The target is a YciI family protein from Hyphomicrobiales.

Target sequence: MLFAVLLQDDPERLHLREGHRDEHLAYVAAQGGRIIAVGALRPQPEDEPQGALWLVHADTKEAAQALVEGDPFFKLGLRRSVYIFHWRKGVWSEPFARCMSTIDGETNT

Starting minibinder sequence: SLSRKEEISIAVNSIDDMIEFAGGKEGFKAKYNLEDDEELIDFFVDLGQIAVEAVAFMYGENPDFENEDLYSEEEEAEIAEELEEEFKKKLNQ

A model of the two together, with the target as the first chain:
């Protein structure tokens, strides 16, 4: 299933991003196809990141939650809020739909 | 609250991070088995609509966003056109 994960950072703990960025990126990369994409969220383009959007492939919402909880940023207390949504768009483009099927077959990492 | 253009801008910038994480445009195409720039744009428009809705939830006034009805079908089509234009500019320039 496809989940959108919306992460809000604690504004008093943003310094944790700089000190632990490499550990965070290594964790995300190690999840392989389970974490499809990650991007920072900023109020203005020039601002420091204050949150993140993840696109996650998982069998359950609980499995998606576990992916979030394994992240060094979560363990350090950077994330103030975690919202996990099962994303059900009616029609996807062919490349997107094909990609979701291919990732399902490649998620053994 | 944010305007639609601001939501799209934040979403596009987040997708730029996703592209960089994958190793750039070519890395993204290889990772997701996309054949050309047209498929890449179609992929980003779908991803961008997810991101726009997430941005509207995160910075908007509606914290109960767990549904597909944040935007009307007509608004979603307009957002898709704007995203396509933004990604075409980015990939061609």
């Amino acid at each position: 299933m496809l989940f959108a994960v919306l992460l809000q950072d604690d504004p008093e703990r943003l310094h944790l991003r700089e000190g632990h960025r490499d550990e965070h990126l290594a964790y995300v990369a190690a999840q392989g196809g389970r974490i499809i994409a990650v991007g920072a969220l900023r109020p203005q383009p020039e601002d420091e990141p204050q949150g993140a959007l993840w696109l996650v492939h998982a069998d359950t919402k609980e499995a998606a939650q576990a992916l979030v909880e394994g992240d060094p940023f979560f363990k350090l207390g950077l994330r103030r809020s975690v919202y996990i949504f099962h994303w059900r768009k009616g029609v996807w483009s062919e490349p997107f739909a094909r990609c979701m099927s291919t990732i399902d077959g490649e998620t053994n990492t | 609250s944010l305007s639609r253009k601001e939501e799209i801008s934040i979403a596009v910038n987040s997708i730029d991070d996703m592209i960089e994480f994958a190793g750039g445009k070519e890395g993204f195409k290889a990772k997701y088995n996309l054949e050309d720039d047209e498929e890449l744009i179609d992929f980003f428009v779908d991803l961008g609509q997810i991101a726009v809705e997430a941005v509207a939830f995160m910075y908007g006034e509606n914290p109960d966003f767990e549904n597909e009805d944040l935007y009307s079908e007509e608004e979603e089509a307009e957002i898709a056109e704007e995203l396509e234009e933004e990604f075409k500019k980015k990939l061609n320039q």

All structures and binding effects described here were computed, and none was measured.

## Round 1: F21W and D46F

Swapping in F21W on binder helix 1 and D46F on helix 3 left predicted binding about the same, so neither was kept. W21 retained target V28 but lost L25 and V38. F46 gave up hydrogen bonds to target S93 and a salt bridge to K89, resting against L2, W92 and F96. Binder E53 and E76 paired with that lysine instead, perhaps compensating.

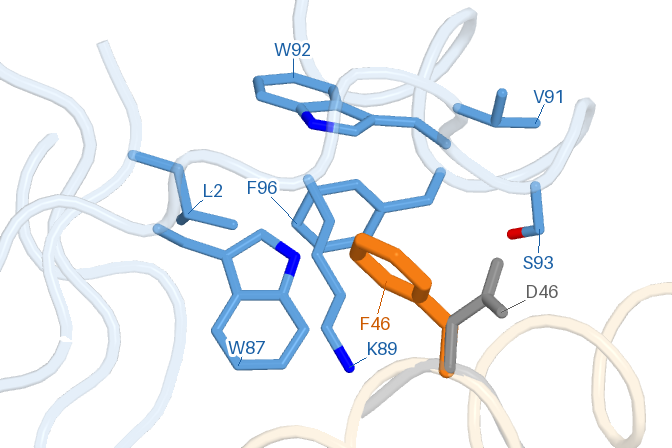
D46F near target K89, W92, S93 and F96, with the old side chain gray, the new one orange and target residues blue. In every panel, a dashed line is a polar contact in that particular model; the description keeps to bonds found in a majority of the models.

## Round 2: S14A and F87L

With S14A in helix 1 and F87L in helix 4, predicted binding was essentially unchanged. A14 traded a hydrogen bond to the target's A40 backbone for contact with G39, while binder position 87 had no lasting contact either way. The starting sequence remained the working design.

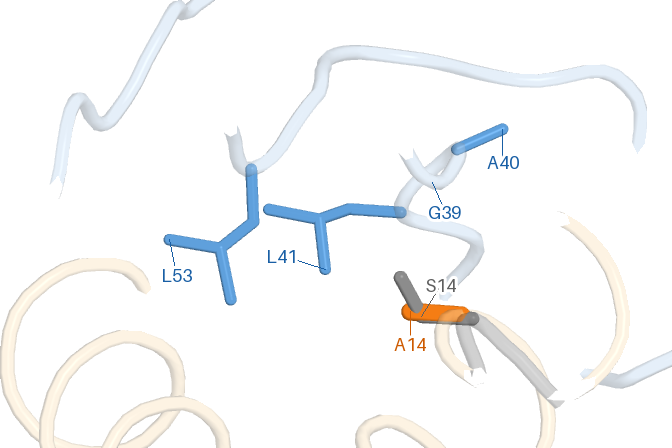
S14A beside target G39, A40 and L41.

## Round 3: M18Q and V55A

The design carrying M18Q in helix 1 and V55A in helix 3 was predicted to bind more tightly and became the working design. Q18 kept target V38 and G39 but released A37 and L53, and A55 lost a glancing contact with target L41. Elsewhere, binder I50 reached target L53, and binder E53 and E76 replaced D46 and Q49 as partners of target K89. The benefit may have been indirect, and neither swap can be credited alone.

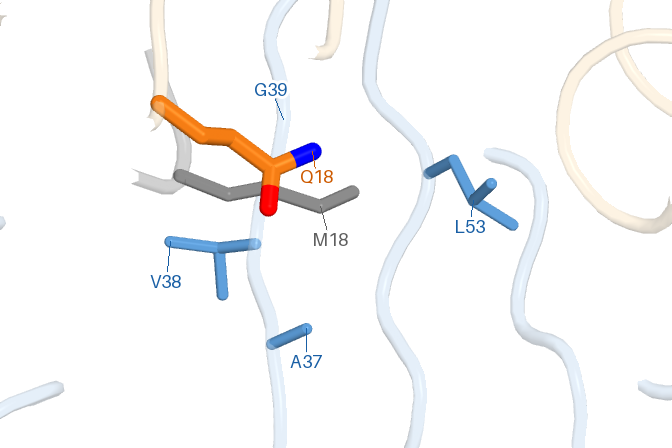
M18Q with target A37, V38, G39 and L53.

## Round 4: D46E and F65Y

The modelled interface deteriorated sharply with D46E in helix 3 and F65Y in a loop, and both were dropped. The longer E46 formed a salt bridge to target K89, but binder E53 lost its own, and binder I50 lost target W92 and F96. Y65 met target F85 as before. The glutamate may have gained its partner at its neighbours' expense.

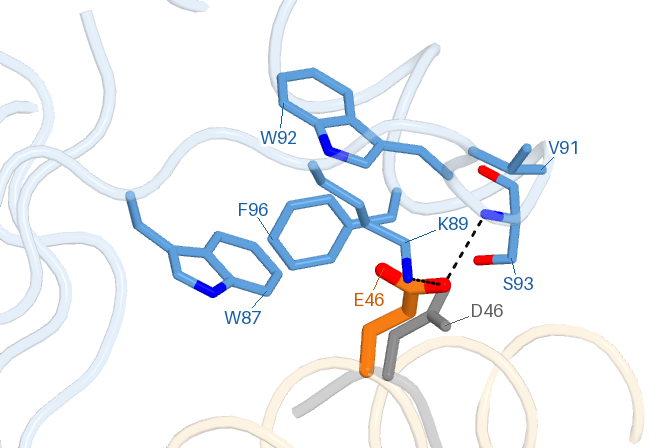
D46E among target K89, W92, S93 and F96.

## Round 5: Y59W and E68F

Together, Y59W in helix 3 and the loop swap E68F were predicted to improve binding, and both were carried forward. W59 added target L41 to the tyrosine's contacts with R42 and P43. Where E68 had only grazed target K89, F68 lay against F85 and W87. Covering more nonpolar surface plausibly explained the gain.

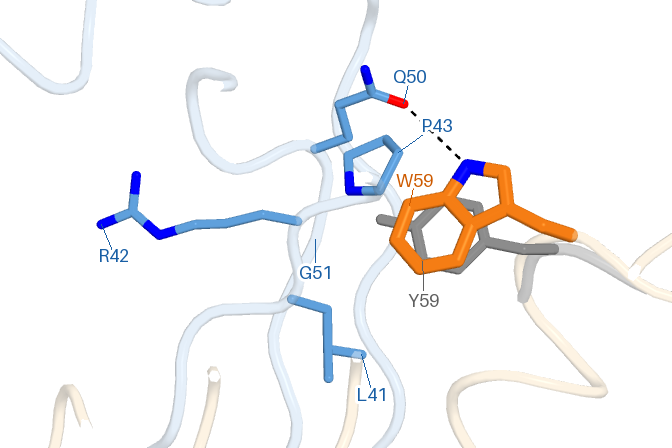
Y59W beside target L41, R42 and P43.

## Round 6: F21Y and K31Q

Predicted binding hardly moved with F21Y in helix 1 and K31Q in helix 2, so the working design stood. Y21 touched target L25 just as phenylalanine had, with no new hydrogen bond to the target, and Q31 shed only a marginal contact with target I36.

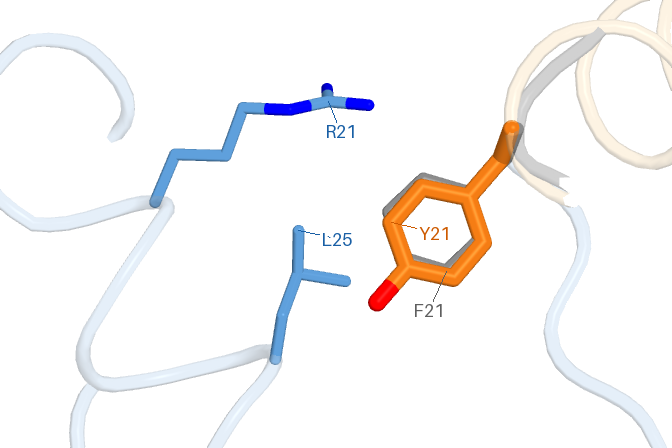
F21Y near target R21 and L25.

## Round 7: Q18L and E53L

Introducing Q18L in helix 1 and E53L in helix 3 reduced predicted binding, and neither was retained. L18 met the same target residues, V38 and G39. Binder L53 stayed against target W87 but, being uncharged, lost the salt bridge to K89. That loss is the most visible explanation, although a cost at position 18 cannot be excluded.

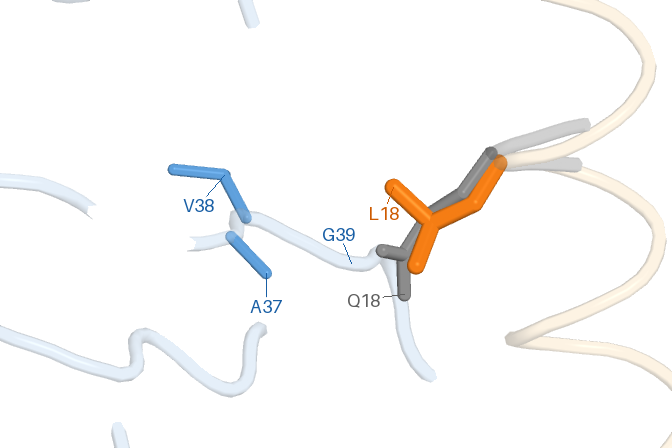
Q18L alongside target A37, V38 and G39.

## Round 8: L47F and I50L

With L47F and I50L, both in helix 3, the binder was predicted to bind more weakly, and the pair was discarded. F47 spread from target L55 onto A37, G39 and L53. However, L50 kept target L55 and W87 while losing L53, W92 and F96, and binder A54 also left target L53. The larger ring, the altered branching or both may have disturbed the helix's fit.

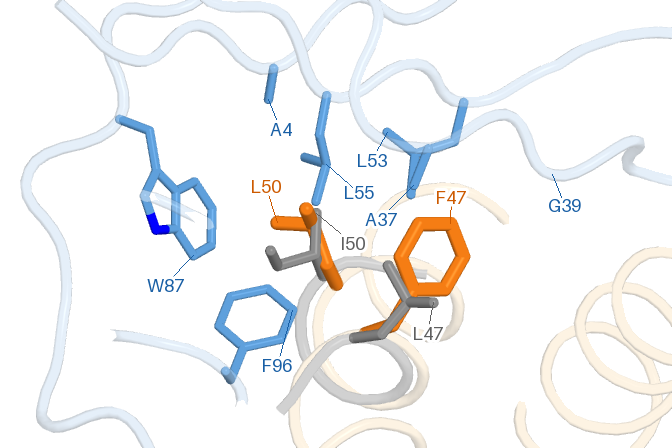
L47F and I50L amid target A37, L53, L55, W87 and F96.

## Round 9: S14A and W59F

Pairing S14A in helix 1 with W59F in helix 3 was predicted to impair binding, so the working design stayed. Without its hydroxyl, residue 14 lost the hydrogen bond to target A40. F59 kept target L41, R42 and P43 and added Q50. The missing bond may have mattered, but S14A had been tolerated in round 2, so any such cost depended on context.

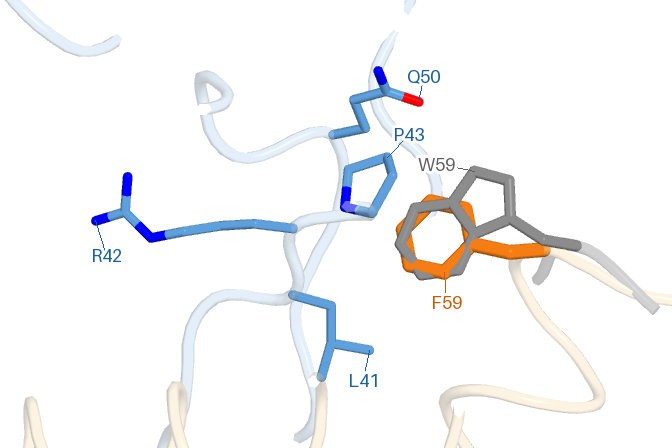
W59F with target L41, R42, P43 and Q50.

## Round 10: F21M and W59Y

F21M in helix 1 and W59Y in helix 3 made little difference to predicted binding and were not adopted. M21 only brushed target L25, and Y59 held target P43 while losing L41 and R42. That tyrosine could return so cheaply hinted that F68 had supplied much of the gain in round 5.

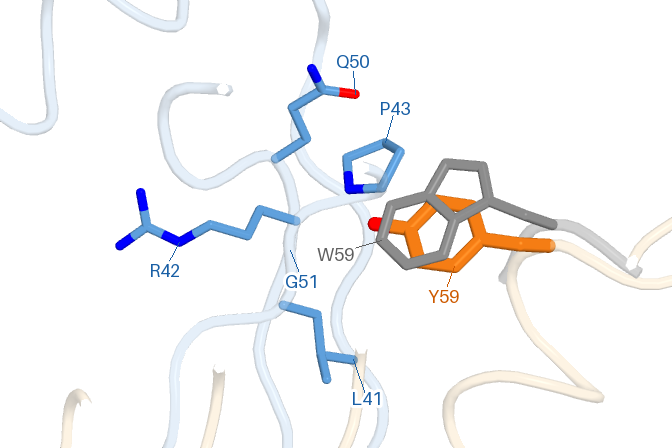
W59Y near target L41, R42 and P43.

## Round 11: D17T and I50F

Predicted binding was greatly reduced by D17T in helix 1 with I50F in helix 3, and both were rejected. T17 lost the salt bridge to target R42 and found no stable replacement. F50 reached target A4 and kept L53, L55 and W87, but lost W92 and F96. Either the missing charge or the poorly matched bulk could have been responsible.

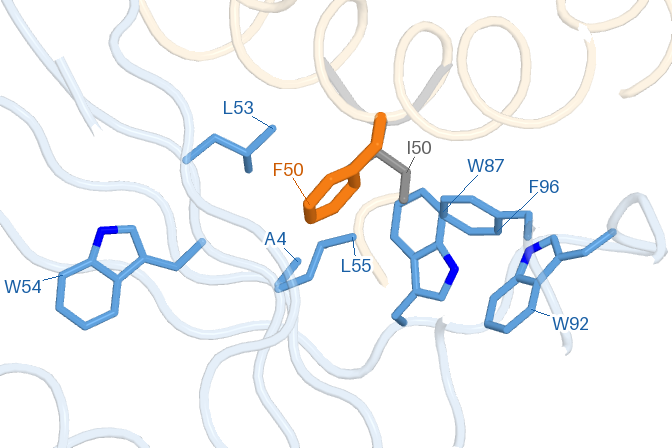
I50F among target A4, L53, L55, W87, W92 and F96.

## Round 12: D42Y and A54V

After the helix 3 swaps D42Y and A54V, the modelled interface deteriorated, and neither was kept. Y42 merely skimmed target S93, where aspartate had rested, and P95. V54 added target L6 to L53, but binder F57 lost target F85. Branched valine, which also suits helices less well than alanine, may have crowded this spot.

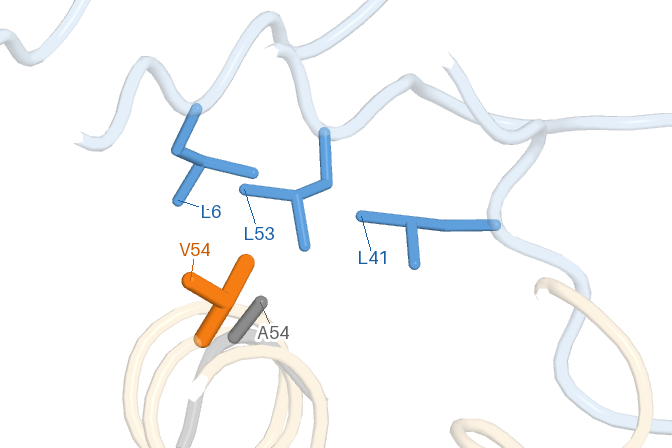
A54V facing target L6, L41 and L53.

## Round 13: E39V and F68M

E39V in helix 3 and F68M in the loop left predicted binding roughly level, and the working design was retained. V39 stayed on target P95 without the salt bridge to R98, suggesting that this pairing was dispensable. M68 still covered target F85 and W87, so a flexible hydrophobic side chain could apparently stand in for the ring.

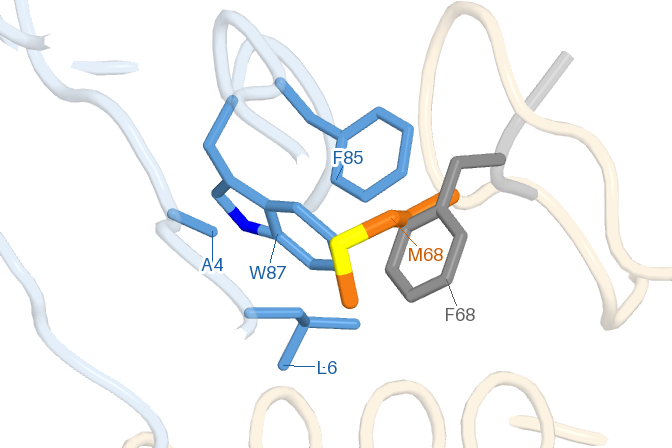
F68M beside target F85 and W87.

## Round 14: D46Q and M58Q

A binder bearing D46Q and M58Q in helix 3 was predicted to bind more weakly and was set aside. Q46 kept the hydrogen bond to target S93's backbone but lost the one to its side chain. Q58 gained hydrogen bonds to target Q8 and the Q50 backbone, though these may not have repaid the cost of stripping water from an amide.

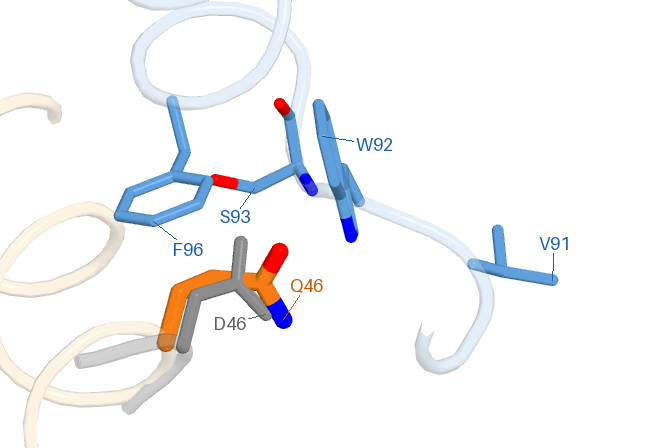
D46Q near target W92, S93 and F96.

## Round 15: A51L and W59F

The modelled interface improved with A51L and W59F in helix 3, and both entered the working design. L51 settled against target L53, which alanine had scarcely reached. F59 exchanged target R42 for Q50, and binder M58 gained target G51. Since W59F had accompanied a decline in round 9, leucine filling spare space was the likelier cause, though it was never tested alone.

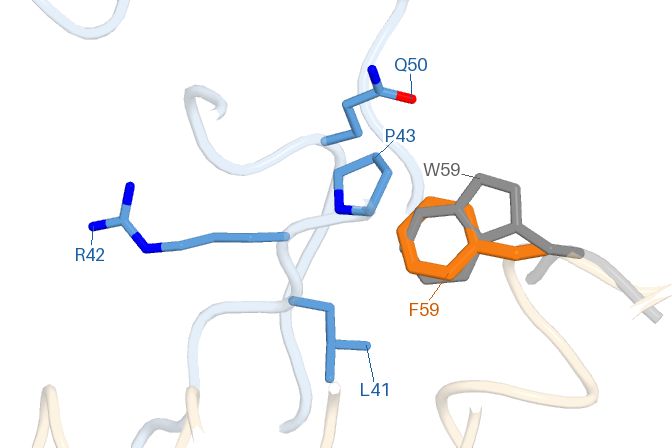
W59F alongside target L41, R42, P43 and Q50.

## Round 16: F21N and D36N

Predicted binding was much the same with F21N in helix 1 and D36N in a loop, so neither was taken up. N21 replaced nonpolar contact with target L25 by a hydrogen bond to target R21, perhaps an even trade. Binder position 36 made no persistent contact before or after.

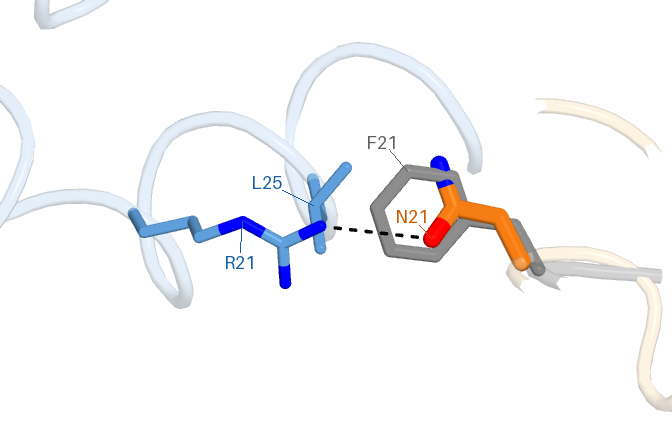
F21N with target R21 and L25.

## The final design

The best design came from round 15 and was predicted to bind far more tightly than the start, with a confidently modelled interface. Its net swaps were M18Q, A51L, V55A, Y59F and E68F.

Final sequence: SLSRKEEISIAVNSIDDQIEFAGGKEGFKAKYNLEDDEELIDFFVDLGQILVEAAAFMFGENPDFENFDLYSEEEEAEIAEELEEEFKKKLNQ

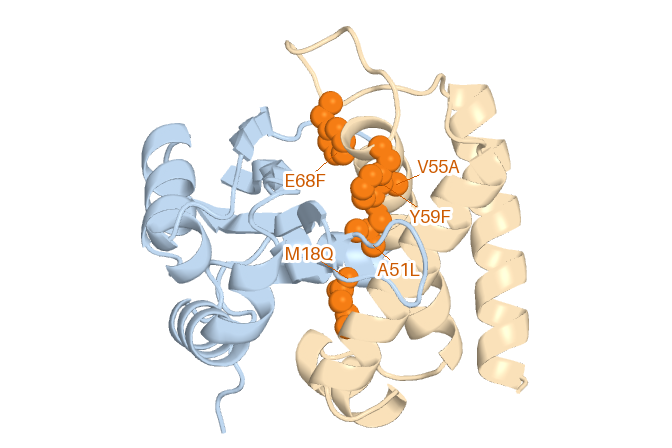
The final complex, with the target pale blue, the binder pale orange and side chains that differ from the start as orange spheres.

## What this target wants

The predictions favored a hydrophobic face on binder helix 3 laid across the target's strands: isoleucine at 50, leucine at 51, a small alanine at 54, then F57, M58 and an aromatic at 59. A nonpolar residue at loop position 68 extended that cover near target F85.

Around this core they favored keeping the binder's polar residues: S14 at the target's A40 backbone, D17 at target R42, Q18 beside target V38, D46 at target S93, and E53 among the acids around target K89. Binder position 21 tolerated varied chemistry.

The predictions argued against extra bulk at binder positions 47 and 54, reshaping I50, and removing the charge at 17 or 53. Longer polar residues at 46 also fared poorly, although phenylalanine was tolerated there early on. Because swaps always came in pairs, each of these preferences remains an inference.